# Changing a minibinder at the surface of a plasmid stabilization protein

The binder covers a surface where a helix of the target lies beside strands and their connecting loops, offering a mix of arginines, hydrophobic side chains and exposed backbone. The target is a plasmid stabilization protein from unclassified Alphaproteobacteria, possibly a single domain of it, and the binder is a 94-residue minibinder.

Target sequence: MTVRVFASRLAKAETDEVEAFLEEHSPSAARRFVEAMARAYQLLSEHPDIGTMGDRPGTRRLVVGNYIVSYRRRGDNVEIFAVRDARRRDARF

Starting binder sequence: MSEEEFEKIIEENKEAVKEALKEFIKNPESDDVLEKKFEKKFKGKGHLLLQLFILAAFGAINPKEFLENLREQLPPSKELSKILDEVEKEEEKQ

Modelled complex:
């Protein structure tokens, strides 16, 4: 039993920014990031409750290396609403 | 996943967790090989632990960074903390 996982417009932009940053510094790291995010999407589709509870009610967090993938349930779907470096002050929701 | 559920999964899979973490420390970039090596060593929902370890290993430069990611970002677990301490101690001897 799986659910659909999608990124908000903002989270998609943040994901693209991370990928571009990694590509500039290490193309292999960028490739691995894309693969890790695909794995994260698959994991969330199968186990949407796997992440730790976020600071806001109804939100959860899944770790991808130094990045935090923040998400919530939206009906029969999971929405990723932020992808941010864990070391940033605004990375946790 | 509740902290209680996470702790139970760790407790049911203590040896597999320790073995997998020791291998991840040696080769954090070999996640596809390590996934296949350990996928049948976990019981019940233990395969979720393997997925969490693979995700946490992304971008780790060294064993200390990998272990720190696990400590900071996974649900609290007394058994996992003990295992991490053991693995970290063994890594320092090398």
């Amino acid at each position: 039993m799986t659910v659909r996982v999608f990124a908000s417009r903002l989270a998609k932009a943040e994901t693209d920014e991370v990928e571009a940053f990694l590509e500039e510094h290490s193309p292999s790291a960028a490739r691995r990031f894309v693969e890790a995010m695909a794995r994260a999407y698959q994991l969330l589709s199968e186990h949407p409750d796997i992440g730790t509870m976020g600071d806001r009610p109804g939100t959860r967090r899944l770790v991808v290396g130094n990045y935090i993938v923040s998400y919530r349930r939206r009906g029969d779907n999971v929405e990723i609403f932020a992808v941010r470096d864990a070391r940033r002050r605004d990375a946790r929701f | 996943m509740s902290e209680e559920e996470f702790e139970k999964i760790i407790e049911e899979n203590k040896e597999a967790v320790k073995e997998a973490l020791k291998e991840f420390i040696k080769n954090p970039e070999s996640d596809d090989v390590l996934e296949k090596k350990f996928e049948k060593k976990f019981k019940g929902k233990g395969h979720l632990l393997l997925q969490l370890f693979i995700l946490a290993a992304f971008g780790a430069i060294n064993p200390k960074e990998f272990l720190e990611n696990l400590r900071e970002q996974l649900p609290p677990s007394k058994e996992l903390s003990k295992i991490l301490d053991e693995v970290e101690k063994e890594e320092e001897k090398q």

All structures and binding outcomes here are computational estimates, and none has been measured. Each design is compared with the parent sequence, meaning the best one found up to that point.

## E to M at position 29 and I to M at position 54

The binder's loop residue E29 forms a salt bridge with target R32, while I54, in its third helix, packs against target R39. Changing both to methionine is expected to hurt binding. M54 still lies against R39, and M29 packs on R32 with a backbone hydrogen bond. The lost charge pair or a poorer fit at 54 could be responsible, but the changes are not separated.

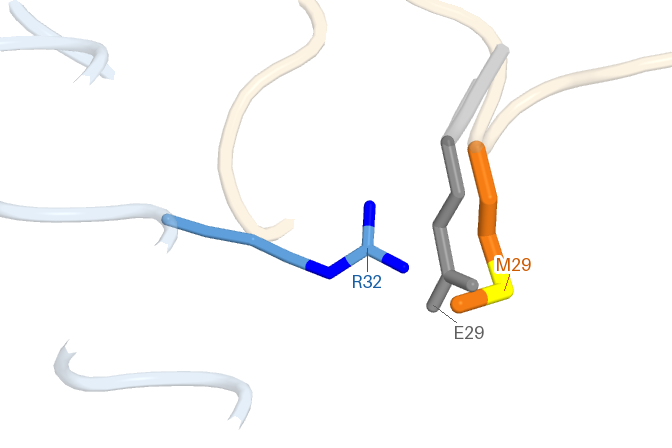
E to M at position 29 near target R32, with the old side chain in gray, the new one in orange and target residues in blue. Dashes in these pictures mark polar contacts in a single prediction; the text follows the consensus of the predictions, so the two can differ.

## I to R at position 54 and Q to I at position 73

Here I54 gives way to arginine, alongside a change to Q73, which sits in the binder's fourth helix, packs on target V63 and hydrogen bonds to the backbone of target G65. The pair is expected to hurt greatly, and no reliable complex is predicted. R54 would bring positive charge next to target R39, and isoleucine cannot make glutamine's side-chain hydrogen bond. Either might be to blame.

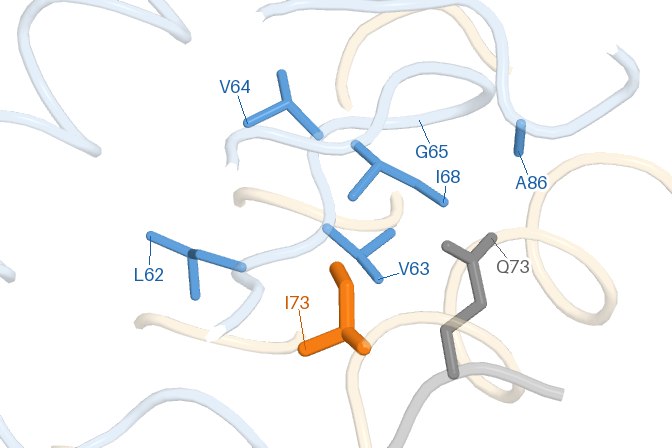
Q to I at position 73, overlaid on the parent's pose, near target V63, G65, I68 and A86.

## L to D at position 55

L55, in the binder's third helix, nestles against target A36, R39, A40 and L62, and its backbone hydrogen bonds to that of target G65. With aspartate here, the design is expected to suffer badly and has no dependable bound pose. Burying a charge in this largely nonpolar spot is probably costly, as is losing leucine's packing.

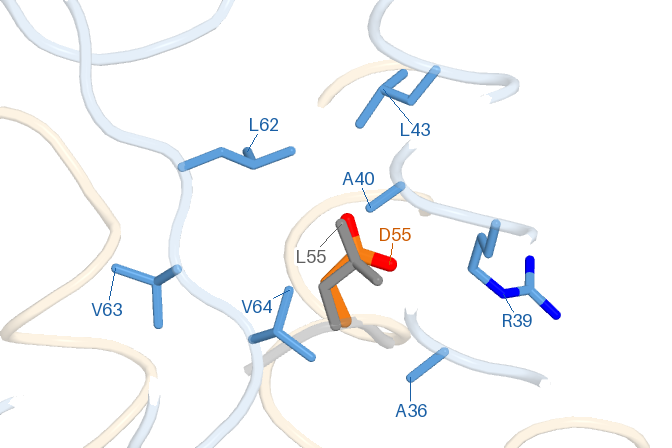
L to D at position 55, overlaid on the parent's pose, among target A36, R39, A40 and L62.

## L to I at position 48 and L to A at position 55

Binder L48 rests on target H47 and I50, about two helical turns from L55 and its hydrophobic patch. Changing both is expected to hurt severely, leaving the binder's placement uncertain. Isoleucine branches closer to the backbone and alanine is much smaller than leucine, so packing could suffer at either site.

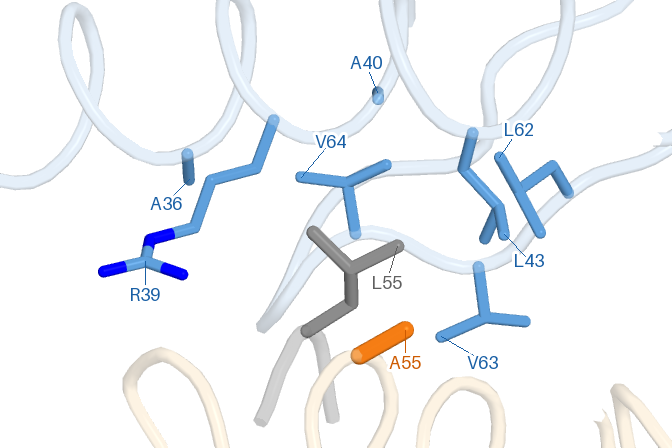
L to A at position 55 among target A36, R39, A40 and L62.

## L to A at position 55

This design shortens L55 alone, trimming the side chain that reaches target A36, R39, A40 and L62. Again the expected harm is large, with no trustworthy pose. Alanine is thus enough to account for the previous outcome, leaving the effect of I48 unknown. Since both alanine and aspartate fare poorly, the site seems to need hydrophobic bulk.

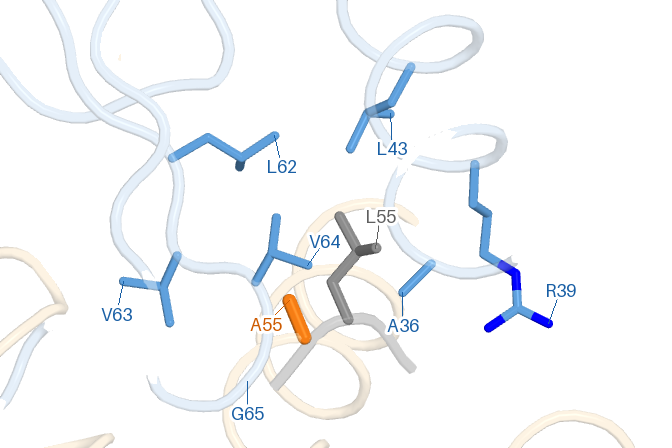
L to A at position 55 near target A36, R39, L43 and L62.

## M to W at position 1 and E to H at position 29

Binder M1 packs on target I50 and shares a backbone hydrogen bond with target D49, while E29 pairs with target R32. These changes are expected to leave binding about the same, so the parent sequence stays. W1 keeps methionine's contacts, H29 only grazes R32, and binder N69 and Q73 gain hydrogen bonds to the target's backbone. The E29 salt bridge appears dispensable, unless those gains mask its loss.

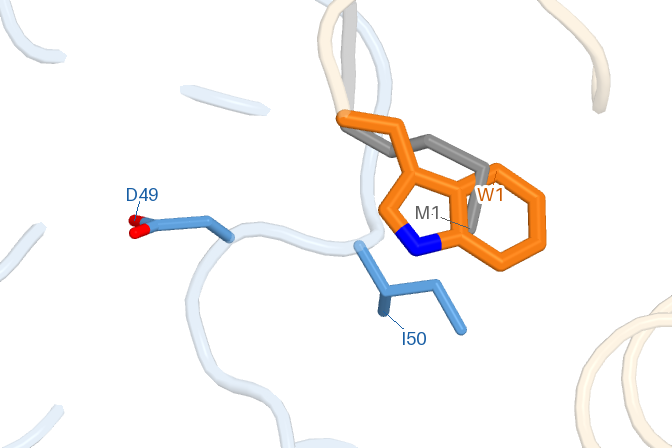
M to W at position 1 beside target D49 and I50.

## L to G at position 52

L52 extends from the binder's third helix to pack on target I50. Glycine in its place is expected to hurt a great deal, and the prediction settles on no convincing complex. Removing the side chain likely uncovers I50, and glycine's flexibility may also loosen the helix that carries L55.

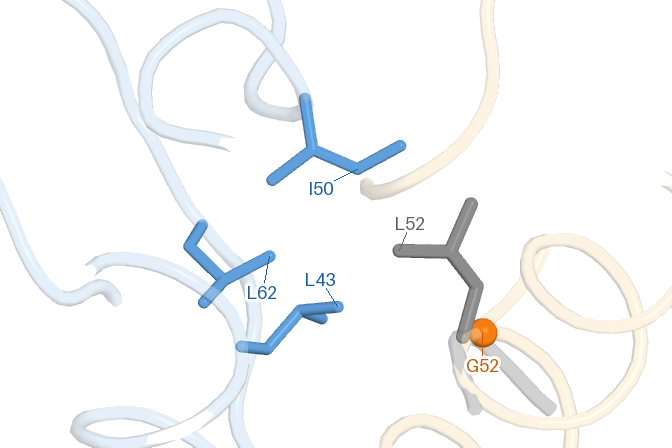
L to G at position 52 near target L43, I50 and L62.

## E to Q at position 65

E65, in the binder's fourth helix, has no consistent contact with the target. Removing its charge is expected to make little difference. Q65 just brushes target N66, which suggests that the position contributes little in this parent sequence.

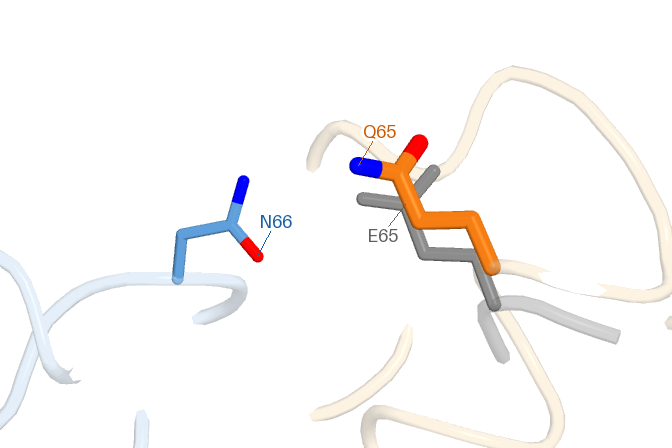
E to Q at position 65 near target N66.

## A to V at position 60

Binder A60 lies in the loop after the third helix and makes no lasting target contact. Valine is expected to help, and this design becomes the parent sequence. V60 packs on target G65, while binder E65 gains a salt bridge with target R87 and binder N69 a hydrogen bond to target N66. A glycine leaves the target's backbone exposed, and the larger side chain may cover it and steady the neighboring contacts.

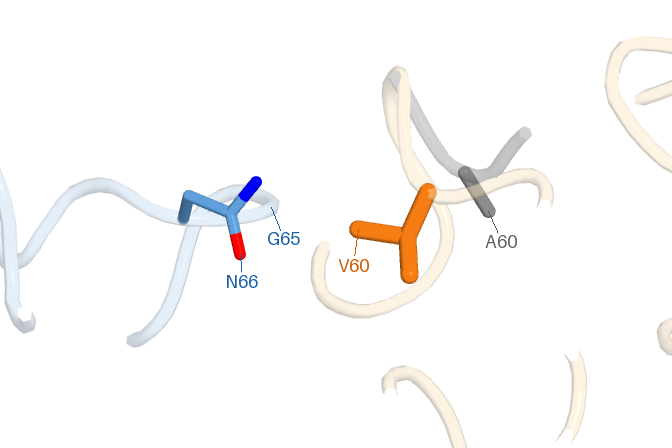
A to V at position 60 beside target G65 and N66.

## A to I at position 56

From the binder's third helix, A56 only skims target V63 and G65. Isoleucine is expected to neither help nor hurt appreciably, and is not kept. It touches the same residues just as lightly, so the added bulk seems to buy no packing. The salt bridge from binder E65 to target R87 disappears without evident cost.

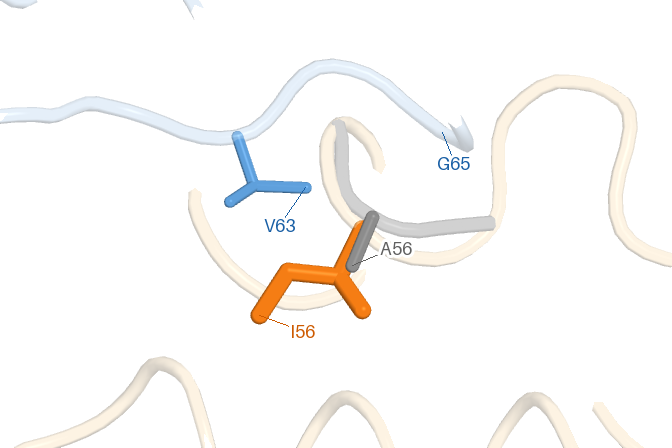
A to I at position 56 near target V63 and G65.

## I to E at position 61

The binder's loop residue I61 does not consistently touch the target. With glutamate there, predicted binding is essentially unchanged, and the parent sequence stands. E61 finds no partner either, which probably explains the tolerance. Binder E29 loses its salt bridge to target R32, another hint that this pair matters little.

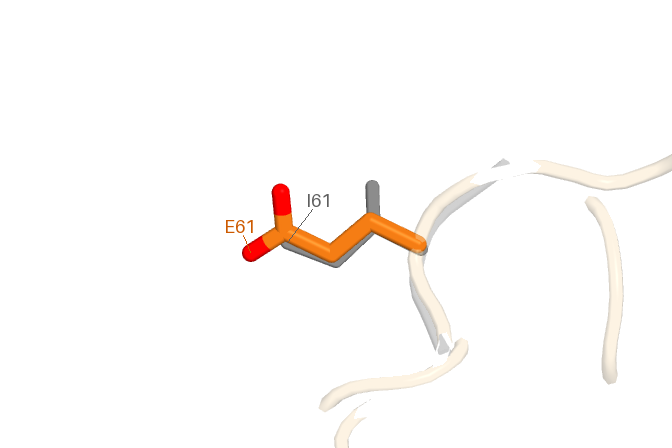
I to E at position 61, with no target residue close enough to be drawn.

## A to Q at position 56

Binder A56, in faint contact with target V63 and G65, now becomes glutamine. This change is expected to hurt. Q56 packs on V63, but binder E65 and N69 lose their links to target R87 and N66. Isoleucine was tolerated despite also losing the R87 bridge, so glutamine's length or polarity, or the lost N66 bond, is the likelier cause.

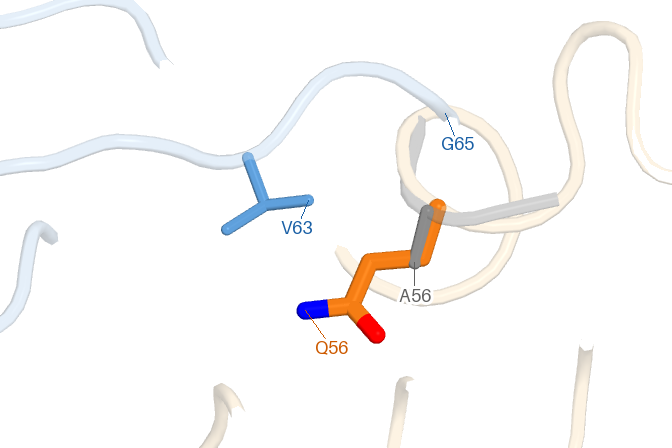
A to Q at position 56 near target V63 and G65.

## F to P at position 58 and V to A at position 60

The binder's loop residue F58 packs broadly on target R32, F33, A36, V64, G65 and Y67, and V60 covers G65. Together, the changes are expected to hurt. P58 packs only on R32, A60 loses touch with the target, and binder E29 and E65 lose polar contacts. Undoing the helpful valine may be explanation enough, though proline could also constrain the loop.

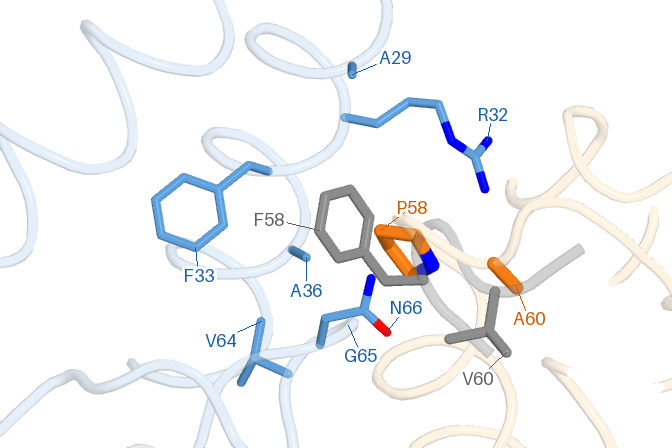
F to P at position 58 and V to A at position 60 near target R32, F33, A36, V64 and G65.

## I to Y at position 54

This time binder I54, which leans on target R39, changes alone. Tyrosine is expected to hurt binding. It still packs on R39, but binder Q51 and L55 lose their contacts with that arginine, and binder E65 its hydrogen bond to target N66. The ring may crowd R39 out of place. A preference for a compact side chain would also fit the earlier designs with methionine and arginine.

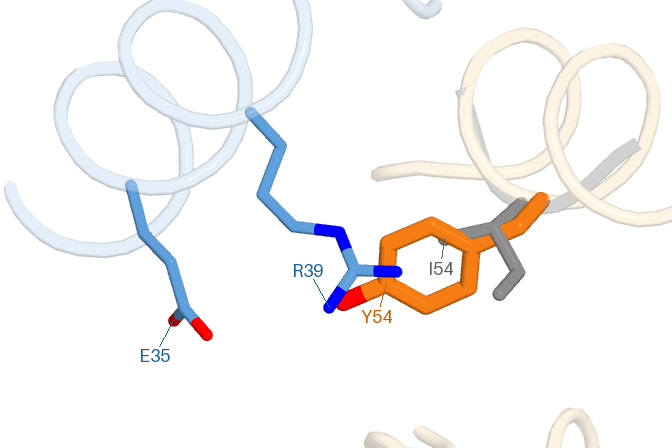
I to Y at position 54 near target E35 and R39.

## F to G at position 58

With V60 in place, this design removes the ring of binder F58, which spans the target from R32, F33 and A36 to V64, G65 and Y67. The change is expected to help and enters the parent sequence. G58 makes only glancing contacts, but backbone hydrogen bonds appear between binder V60 and target R32 and between binder M1 and target G51. Binder E29 loses its salt bridge, and binder D31 comes near the like charge of target E35.

The contacts do not fully explain this gain. Glycine may let the loop settle in a way that a bulky ring or a rigid proline cannot.

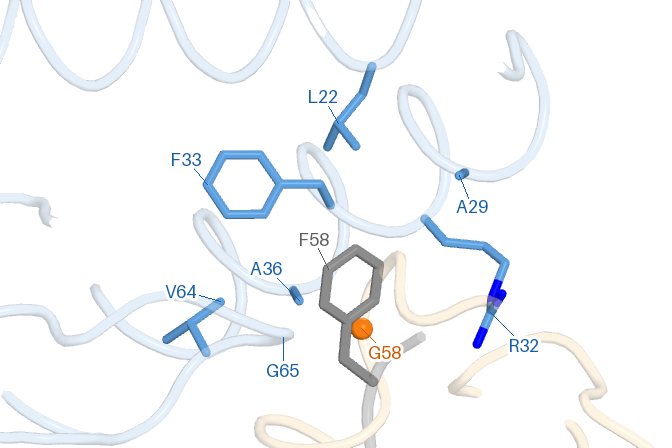
F to G at position 58 near target R32, F33, A36, V64 and G65.

## D to E at position 31 and L to R at position 52

D31, in the binder's second helix, forms a salt bridge with target R39 but sits close to the negative target E35. Binder L52 packs on target I50. The two changes are expected to help, and both are carried forward.

E31 pairs with target R32 instead, and binder P28 and E29 gain contacts with that arginine. R52 keeps the packing on I50, which glycine could not offer, and adds hydrogen bonds to the I50 backbone and target T52. Eased repulsion and the new bonds are both plausible causes, so neither change can take sole credit.

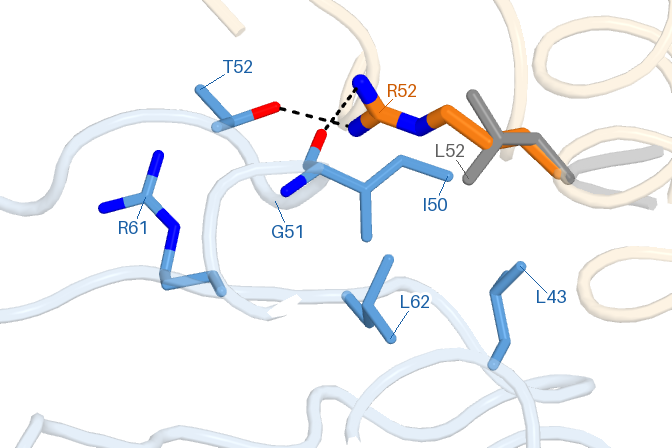
L to R at position 52 near target I50, G51 and T52.

## E to Q at position 65 in the current parent sequence

Binder E65 now hydrogen bonds to target N66. Glutamine is once more expected to have no real effect, and is not adopted. Q65 only grazes target N66 and R87, suggesting that the hydrogen bond adds little.

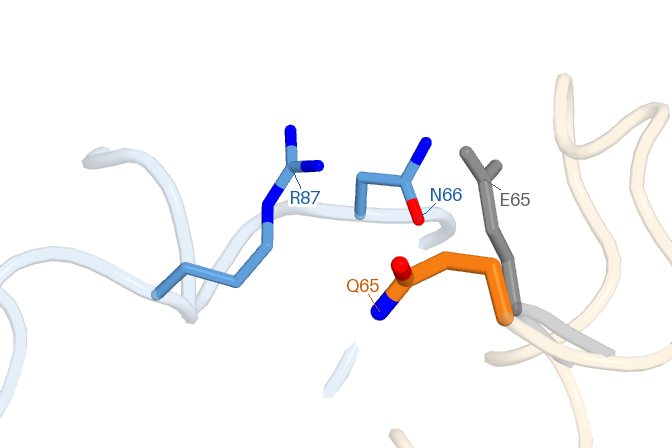
E to Q at position 65 near target N66 and R87.

## D to F at position 32

D32, in the binder's second helix, makes a salt bridge with target R39. Phenylalanine leaves expected binding about level, so the parent sequence is retained. F32 packs on target E35 and R39, and binder Q73 gains a backbone hydrogen bond with target T52, while binder Q51 and I54 lose their R39 contacts. Gains and losses may roughly cancel.

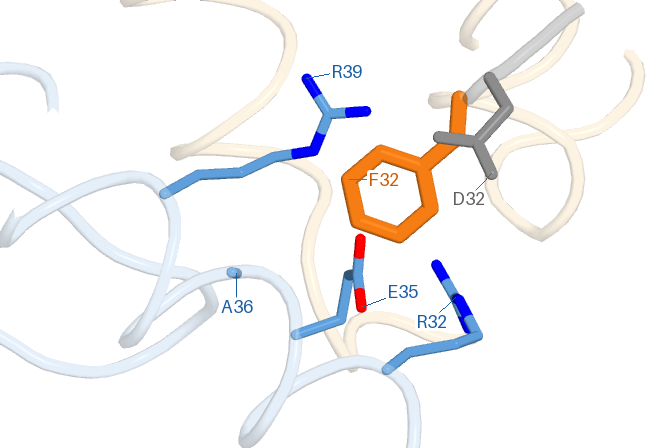
D to F at position 32 near target R32, E35, A36 and R39.

## What the predictions favor

The best design carries D to E at position 31, L to R at 52, F to G at 58 and A to V at 60. It is expected to bind far better than the starting sequence, and its interface is predicted with confidence.

Final binder sequence: MSEEEFEKIIEENKEAVKEALKEFIKNPESEDVLEKKFEKKFKGKGHLLLQRFILAAGGVINPKEFLENLREQLPPSKELSKILDEVEKEEEKQ

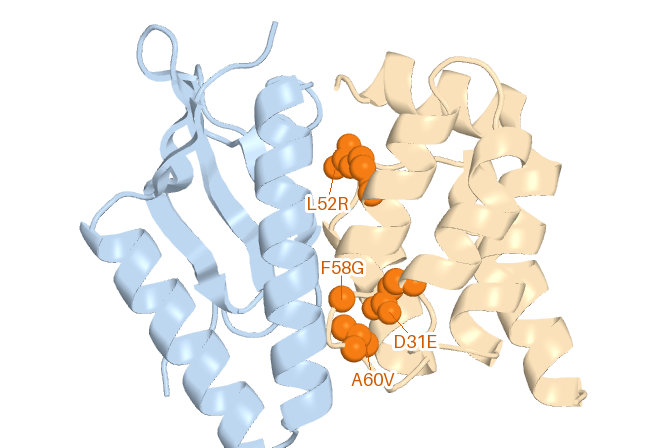
The final complex, with the target in pale blue, the binder in pale orange and side chains that differ from the start as orange spheres.

The predictions favor an interface built on the binder's third helix. Position 55 needs leucine-like bulk against target A36, R39 and A40. Position 52 needs a side chain long enough to cover target I50, with arginine also offering hydrogen bonds. A compact isoleucine suits position 54, while L48 and Q51 add contacts whose individual value is untested.

In the following loop, glycine at 58 and valine at 60 are favored, with V60 covering target G65 and the backbone engaging target R32. Acidic residues at binder positions 31, 32 and 35 complement target R32 and R39, although 32 also accepts an aromatic ring. Positions 61 and 65 appear tolerant.

The predictions argue against a small or acidic residue at 55, glycine at 52, tyrosine at 54 and glutamine at 56. Arginine at 54, isoleucine at 73 and proline at 58 also call for caution, though each was tried only alongside another change.